The target was a DUF721 domain-containing protein from Comamonadaceae.

Target sequence: MHSRRHIAISLEQAAHTSPMLSSLVKQAQDANARLKCIAPLLPPGLRPHVQPGPLEGDVWCLIVKNSAAASKLRHLLPGLEAHLRNKGWNVNRIQIKILNASPWQSPM

Starting nanobody, numbered sequentially along the chain: EVQLLESGGGLVQPGGSLRLSCAASGFIFDIYLMSWVRQAPGKGPEWVSGISPGSDGIYYADSVQGRFTISRDNSKNTLYLQMNSLRAEDTAVYYCARNLWLWYNDRLIVLGIDSRGQGTLVTVSS

This is the structural model for those sequences.
Amino acid sequence: MHSRRHIAISLEQAAHTSPMLSSLVKQAQDANARLKCIAPLLPPGLRPHVQPGPLEGDVWCLIVKNSAAASKLRHLLPGLEAHLRNKGWNVNRIQIKILNASPWQSPM
Amino acid sequence: EVQLLESGGGLVQPGGSLRLSCAASGFIFDIYLMSWVRQAPGKGPEWVSGISPGSDGIYYADSVQGRFTISRDNSKNTLYLQMNSLRAEDTAVYYCARNLWLWYNDRLIVLGIDSRGQGTLVTVSS
Repeated sequence: MHSRRHIAISLEQAAHTSPMLSSLVKQAQDANARLKCIAPLLPPGLRPHVQPGPLEGDVWCLIVKNSAAASKLRHLLPGLEAHLRNKGWNVNRIQIKILNASPWQSPM
Repeated sequence: EVQLLESGGGLVQPGGSLRLSCAASGFIFDIYLMSWVRQAPGKGPEWVSGISPGSDGIYYADSVQGRFTISRDNSKNTLYLQMNSLRAEDTAVYYCARNLWLWYNDRLIVLGIDSRGQGTLVTVSS
């Protein structure tokens, strides 16, 4: 018997499995595409520590680990927001949220 | 253009060790959550382990916890899996995978594989 803490499912297979999981996959695809778009503008030391969060209307949430990372990212936000809009993303504002340390949980 | 190339598989006796490597190219490696997935003959894919872009989040399936160690070197665009205390049930093709993930409702949610390599075969046999 195997524990399923993470599910290794293709994107198409996930969409077939349930509408709720399909919606989360689409949100993750969108968030990851936005992160990919801004990654070249992030300093290499910051880049691995910025995580994609949800889009609430036209406000996109970025997750960082601590206030030092948040301070560095905040100085970049006007440029990142402009870059996303120039590439066609509907982003009025990027909101920074500091990660509350929470372990990953299995989706089952 | 995304390329993931696994290596390091082979035949090993029970209790033995192997180190798998995955060379990544064609994308910005250090922003992606990466994982190892394995598929035993006649079985569906099984997630083995995952690692956050900064290596500060590391996760294992219960079946490998304490025996396998995932790591990455972002300067070399390489993902690793150190496999110790190997058992017959670890026999599988092992795939390096790039994940989609999302921080949602104060949780890290890992949703699936958007890319994987061709795999490397690990056979654990007497």

Every structure and binding effect described here was predicted by computation, not measured.

## Trial 1: Gly54Tyr + Tyr59Val + Asp114Val

These mutations replaced three binder residues that only grazed the target: Gly54 at its Pro48 and His49, Tyr59 at its His6 and Trp104, and Asp114 at its Leu11. Predicted binding was much weaker, so the starting design remained the current lead. The variant had no reliable bound structure, and no single mutation could be blamed.

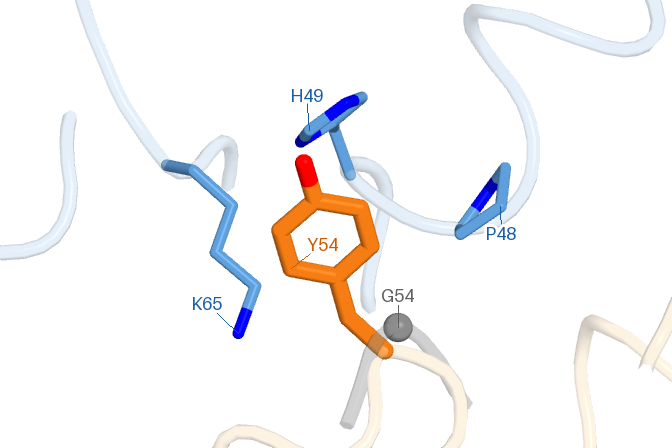
Gly54Tyr is shown with the old residue in gray, the new side chain in orange, and target Pro48, His49 and Lys65 in blue. Each close-up shows one of several predicted models, with close polar atoms joined by dashes; the description keeps to bonds found in a majority of the models.

## Trial 2: Ile31Asn + Trp103Tyr + Ile113Leu

Binder Ile31 rested against target Leu35, Lys36, Ala39 and Arg47, and Trp103 against target Ile63 and Leu99. Backbone hydrogen bonds joined Trp103 to target Pro52 and Ile113 to target Ile9. The variant ranked far lower and could not be placed with confidence. Lost hydrophobic contact at positions 31 and 103 may have contributed.

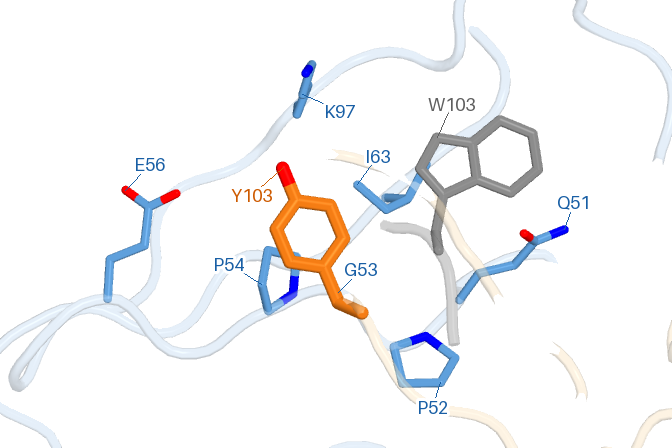
Trp103Tyr is overlaid on the earlier pose, near target Pro52, Ile63 and Lys97.

## Trial 3: Asp30Asn

In the binder's CDR1 loop, Asp30 touched target Pro48 and formed a salt bridge with target Arg47. Asparagine was predicted to destabilize the complex severely, leaving no dependable binding orientation. Because it has nearly the same shape as aspartate, the missing negative charge was the likely cause.

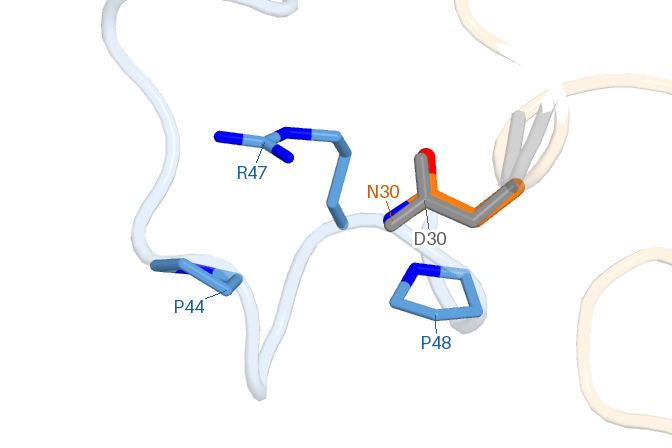
Asp30Asn is superimposed on the earlier pose, beside target Pro44, Arg47 and Pro48.

## Trial 4: Ile28Val + Asp56Ala + Gly112Phe

Binder Ile28 lay against target Pro40, Asp56 formed a salt bridge with target Lys65, and Gly112 brushed target Ile9. Predicted binding was sharply reduced, and the binder's placement became uncertain. Removing a charge pair or crowding a ring into a glycine's space could each have been costly.

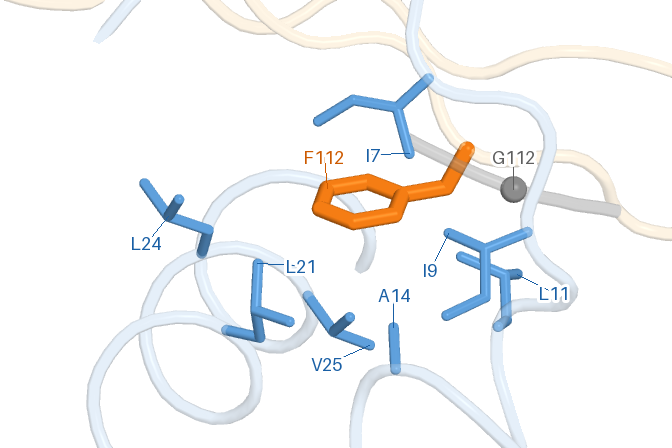
Gly112Phe appears with target Ile9, Leu11, Leu24 and Val25.

## Trial 5: Gly57Tyr

Gly57, in the binder's CDR2, had no consistent contact with the target. With tyrosine there, predicted binding was much stronger, and the variant became the current lead.

The ring met target His6, Gln51 and Trp104. Elsewhere, binder Asp56 gained a hydrogen bond to target His49, and binder Ile109 reached target Leu24. A large side chain probably filled space that glycine had left empty.

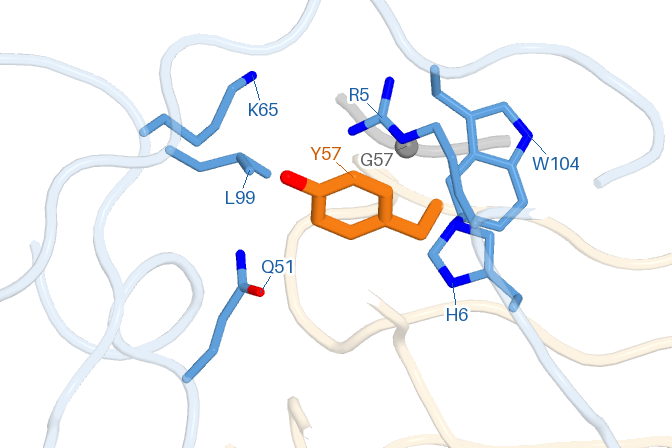
Gly57Tyr is shown among target His6, Gln51 and Trp104.

## Trial 6: Leu100Ser

Leu100, in the binder's CDR3, leaned on Gln29 and Asn32 of a target helix. The serine variant ranked far below the current lead, and no trustworthy complex emerged. Even polar residues offer carbon atoms to pack against, and serine was probably too short to cover them.

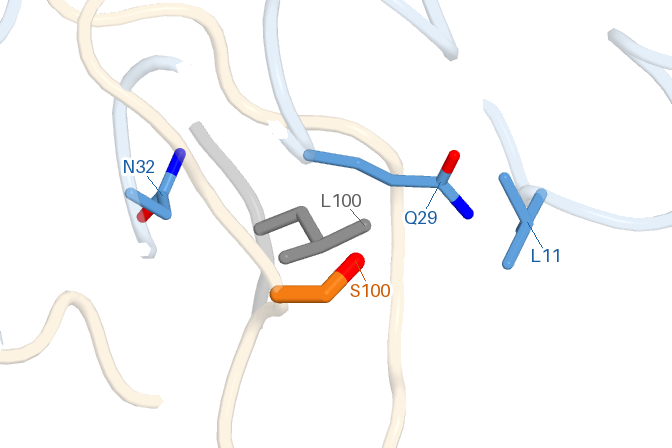
Leu100Ser is laid onto the earlier pose, with target Leu11, Gln29 and Asn32.

## Trial 7: Tyr57Phe

This mutation removed the hydroxyl from binder Tyr57, which contacted target His6, Gln51 and Trp104. Predicted binding was essentially unchanged, and the current lead kept tyrosine. Phenylalanine retained only the packing against Trp104, suggesting that the hydroxyl and the other contacts added little.

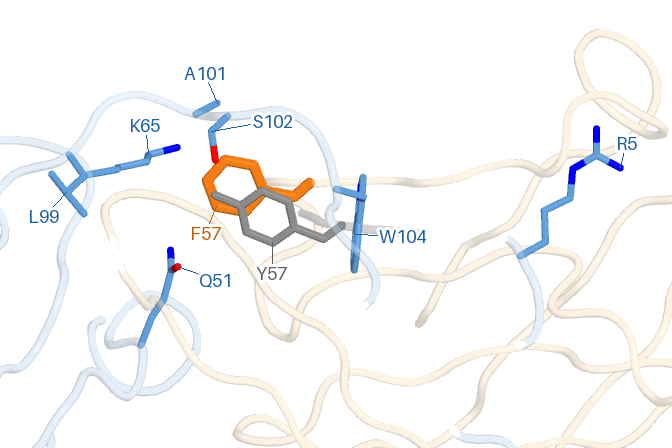
Tyr57Phe appears near target Gln51, Leu99 and Trp104.

## Trial 8: Tyr57Arg + Tyr59Arg + Ile113Leu

Binder Tyr57 sat against target His6, Gln51 and Trp104, while Tyr59 skimmed target Trp104 and Ile113 skimmed target Leu11. The variant ranked about level with the current lead and was not kept.

Arg57 and Leu113 made only glancing contacts, but Arg59 lay along target Trp104 and hydrogen-bonded to its backbone. That gain may have offset the losses, which included binder Asp56's hydrogen bond to target His49.

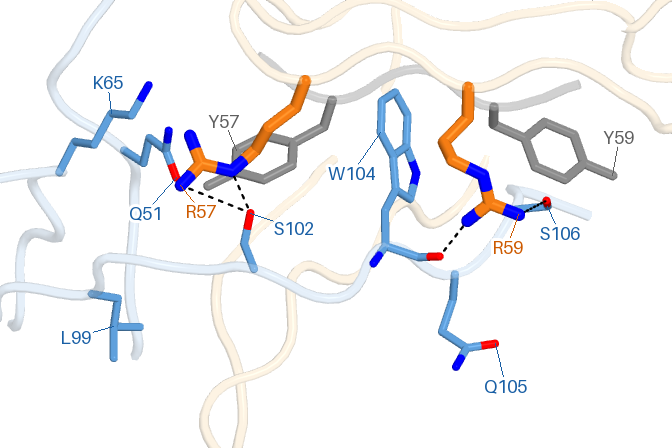
Tyr57Arg + Tyr59Arg is shown with target Gln51, Leu99, Ser102 and Trp104.

## Trial 9: Ile58Arg

Binder Ile58, in CDR2, hydrogen-bonded through its backbone to target Trp104. Arginine reduced predicted binding. It found no lasting partner on the target, and binder Ile109 lost contact with target Leu24. Since the original bond came from the backbone, isoleucine's side chain may have helped by holding CDR2 in shape.

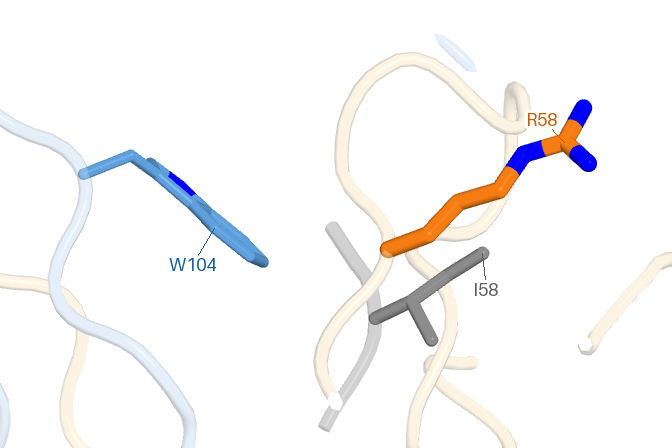
Ile58Arg appears beside target Trp104.

## Trial 10: Tyr59Val

Binder Tyr59 touched target Trp104 only lightly. Valine left predicted binding about the same and was not carried forward.

Val59 settled against Trp104. In the binder's framework, Glu46 gained a salt bridge to target Arg5, and Trp47 a backbone hydrogen bond to target His6. Packing on target Pro40 and Leu24 was lost, so the changes may have cancelled out.

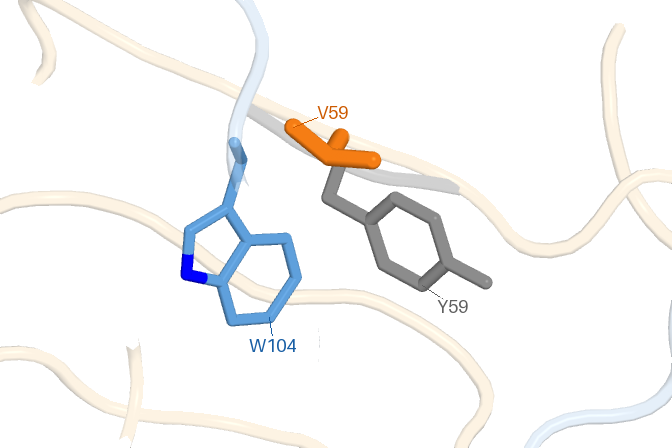
Tyr59Val is shown near target Trp104, with the old binder laid onto the new pose.

## Trial 11: Trp101Tyr

In CDR3, binder Trp101 rested on target Gln51 and Pro52, and its backbone hydrogen-bonded to target Asn32. Tyrosine improved predicted binding and joined Tyr57 in the current lead. It made the same contacts, so these did not explain the gain, though the smaller ring may have fitted more easily between the target's helix and strand.

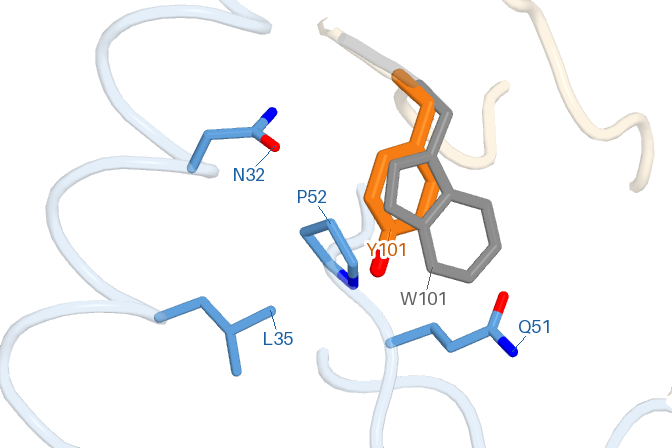
Trp101Tyr is shown among target Asn32, Leu35, Gln51 and Pro52.

## Trial 12: Tyr104Gln

The binder's Tyr104, also in CDR3, covered Leu24 on a target helix. Predicted binding was far weaker with glutamine.

Gln104 scarcely reached Leu24 and the binder shifted, losing Tyr57's contact with target Trp104 and Trp103's backbone hydrogen bond to target Pro52. A flexible amide was probably a poor substitute for a flat ring against leucine.

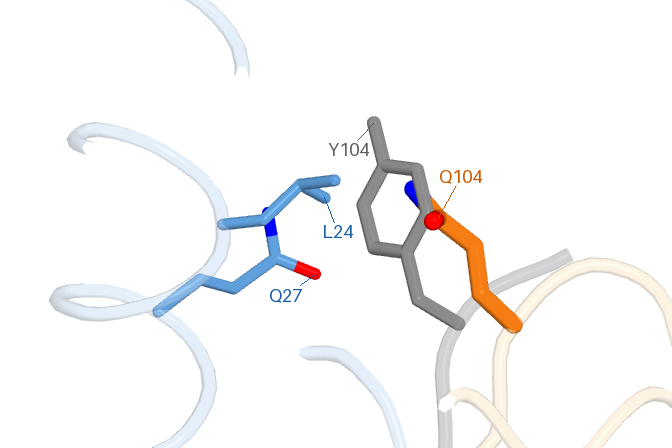
Tyr104Gln appears next to target Leu24 and Gln27.

## Trial 13: Ile58Gly

In the current lead, Ile58 made only a faint contact with target Trp104. Removing its side chain was predicted to destabilize the complex greatly, and no convincing bound arrangement remained. So small a contact could hardly explain the loss. As with arginine, the result suggested that isoleucine supported the binder's own structure.

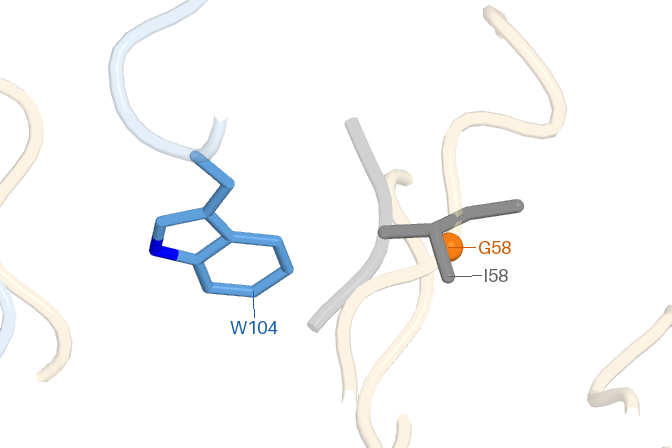
Ile58Gly is overlaid on the earlier pose, near target Trp104.

## Trial 14: Gly50Phe + Ile58Val + Trp103Met

Binder Gly50 and Ile58 both grazed target Trp104. Binder Trp103 nestled among target Gln51, Pro52, Ile63, Leu99 and Pro103, hydrogen-bonding to Gln51 and the Pro52 backbone. The variant ranked much lower.

The binder moved, bringing Phe50 onto target Ile7 and Met103 onto target Leu11 and Ala28, and breaking Asp30's salt bridge to target Arg47. Either losing the tryptophan or altering CDR2 could have displaced it.

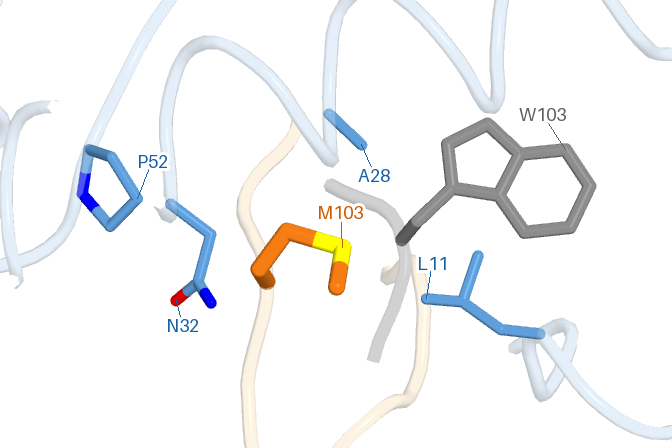
Trp103Met is shown with target Leu11, Ala28, Asn32 and Pro52, with the old binder laid onto the new pose.

## Trial 15: Gly54Ala + Tyr101Gln + Tyr104His

Binder Gly54 shared a backbone hydrogen bond with target Pro48, Tyr101 engaged target Asn32, Gln51 and Pro52, and Tyr104 covered target Leu24. Predicted binding was roughly unchanged, and the current lead stood.

Ala54 touched target Pro48 and His49, while Gln101 kept tyrosine's partners and added a hydrogen bond to target Gln51. His104 stayed on target Leu24, suggesting that another flat ring could serve there.

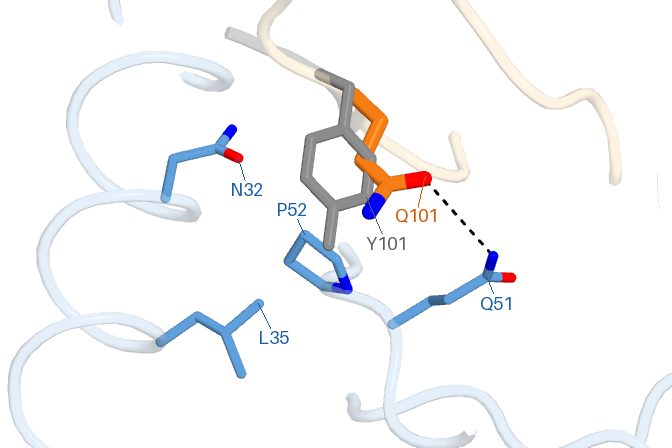
Tyr101Gln appears with target Asn32, Leu35, Gln51 and Pro52.

## Trial 16: Ile51Leu + Tyr57Lys + Arg107His

Binder Ile51 brushed target Trp104, Tyr57 lay on target Ser102, Pro103 and Trp104, and Arg107 pressed against the like-charged target Arg5. The variant ranked about the same and was set aside.

Leu51 had no regular target contact, and Lys57 and His107 had only marginal ones. Reduced charge repulsion and a new backbone hydrogen bond from binder Leu108 to target His6 may have balanced the packing lost around target Trp104.

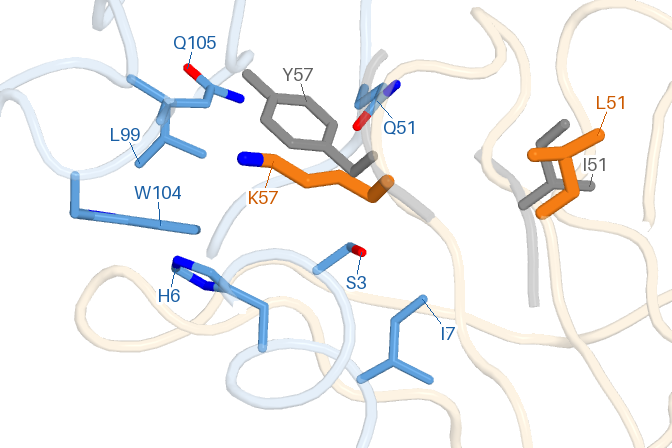
Ile51Leu + Tyr57Lys is shown near target His6, Gln51 and Trp104.

## Trial 17: Trp103Lys

Here binder Trp103, which contacted target Gln51, Pro52, Ile63, Leu99 and Pro103, was changed alone. Predicted binding was greatly reduced.

Lysine kept the backbone bond to Pro52 and still touched Gln51 and Ile63, but lost Leu99, Pro103 and the hydrogen bond to Gln51. Binder Asp106 also lost its salt bridge to target Lys97. A thin, charged chain probably could not cover this largely hydrophobic patch.

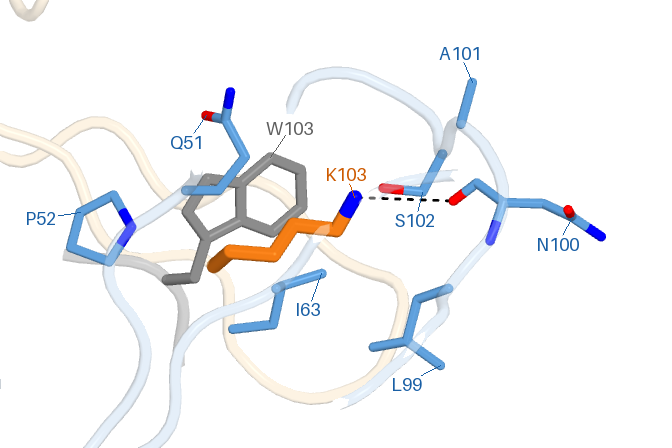
Trp103Lys appears among target Gln51, Pro52, Ile63 and Leu99.

## Trial 18: Ser52Asn + Gly54Ala + Val110Trp

Binder Ser52 lightly touched target Gln51, Gly54 hydrogen-bonded to the backbone of target Pro48, and Val110 rested on target Trp104. Together the mutations were predicted to stabilize the complex, and all three entered the current lead.

Asn52 remained peripheral, Ala54 met target His49, and Trp110 lay against target Pro107. Binder Tyr32 gained a hydrogen bond to target Asn32, while some packing on target Trp104 was lost. Aromatic rings often pair well with proline, which may have helped, but no mutation was tested alone.

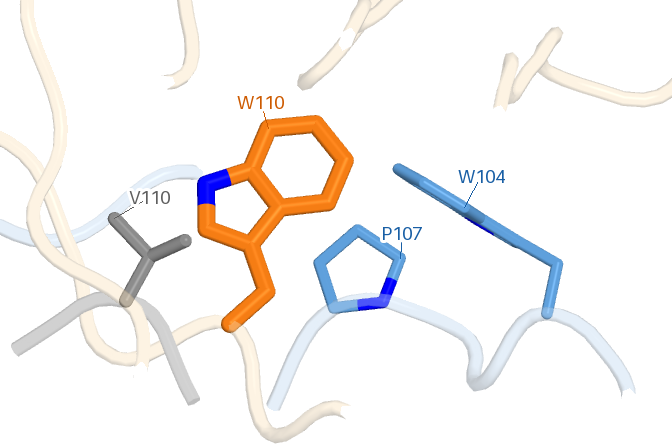
Val110Trp is shown beside target Trp104 and Pro107.

## Trial 19: Asn99Asp + Tyr101Trp + Trp110Val

In the binder's CDR3, Asn99 had no persistent target contact, Tyr101 sat on target Gln51 and Pro52, and Trp110 sat on target Pro107. Predicted binding was weaker, so the current lead held.

Asp99 found no partner, Trp101 regained the backbone bond to target Asn32, and Val110 returned to target Trp104. Binder Tyr32 lost its hold on Asn32. The decline was consistent with undoing two retained mutations, although the new charge could also have mattered.

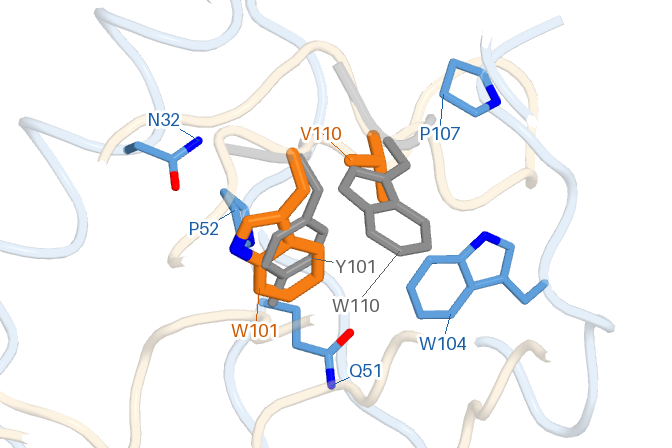
Tyr101Trp + Trp110Val appears with target Asn32, Gln51, Pro52, Trp104 and Pro107.

## The best design

The design from trial 18 was best overall and ranked far higher than the start. It carried Ser52Asn + Gly54Ala + Gly57Tyr + Trp101Tyr + Val110Trp, and its interface was predicted with confidence.

Final sequence: EVQLLESGGGLVQPGGSLRLSCAASGFIFDIYLMSWVRQAPGKGPEWVSGINPASDYIYYADSVQGRFTISRDNSKNTLYLQMNSLRAEDTAVYYCARNLYLWYNDRLIWLGIDSRGQGTLVTVSS

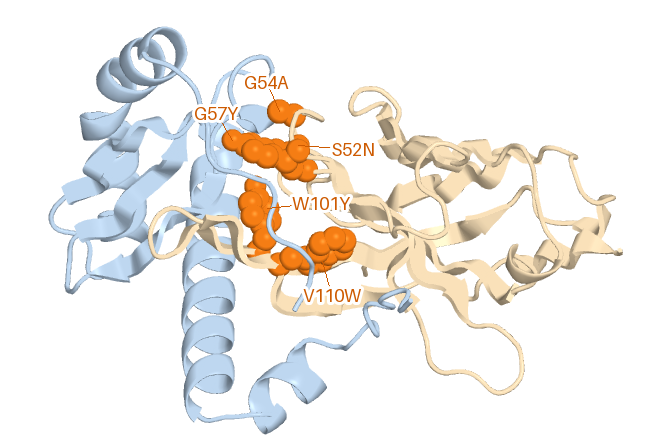
The whole final complex is shown with the target in pale blue, the binder in pale orange, and side chains that differ from the start as orange spheres.

## What this target wants from a binder

The predictions favored a CDR3 that covered the target's helix and strand surfaces with large side chains. Binder Trp103 belonged over target Ile63 and Leu99, Leu100 against target Gln29 and Asn32, and a ring at position 104 on target Leu24. At binder position 101, tyrosine outranked tryptophan. In CDR1, position 30 appeared to need a negative charge facing target Arg47.

In CDR2, the predictions favored isoleucine at 58 and a sizeable side chain at 57. Tyrosine and phenylalanine served about equally at 57, and arginine and lysine were tolerated alongside other mutations. Position 59 was forgiving, while binder Asn52, Ala54 and Trp110 were supported only as a group.

The changes to avoid, judged by predicted binding, were neutralizing binder Asp30, shrinking Leu100 to serine, and replacing the rings at 103 or 104 with flexible polar chains. Glycine at 57 and either glycine or arginine at 58 were also disfavored.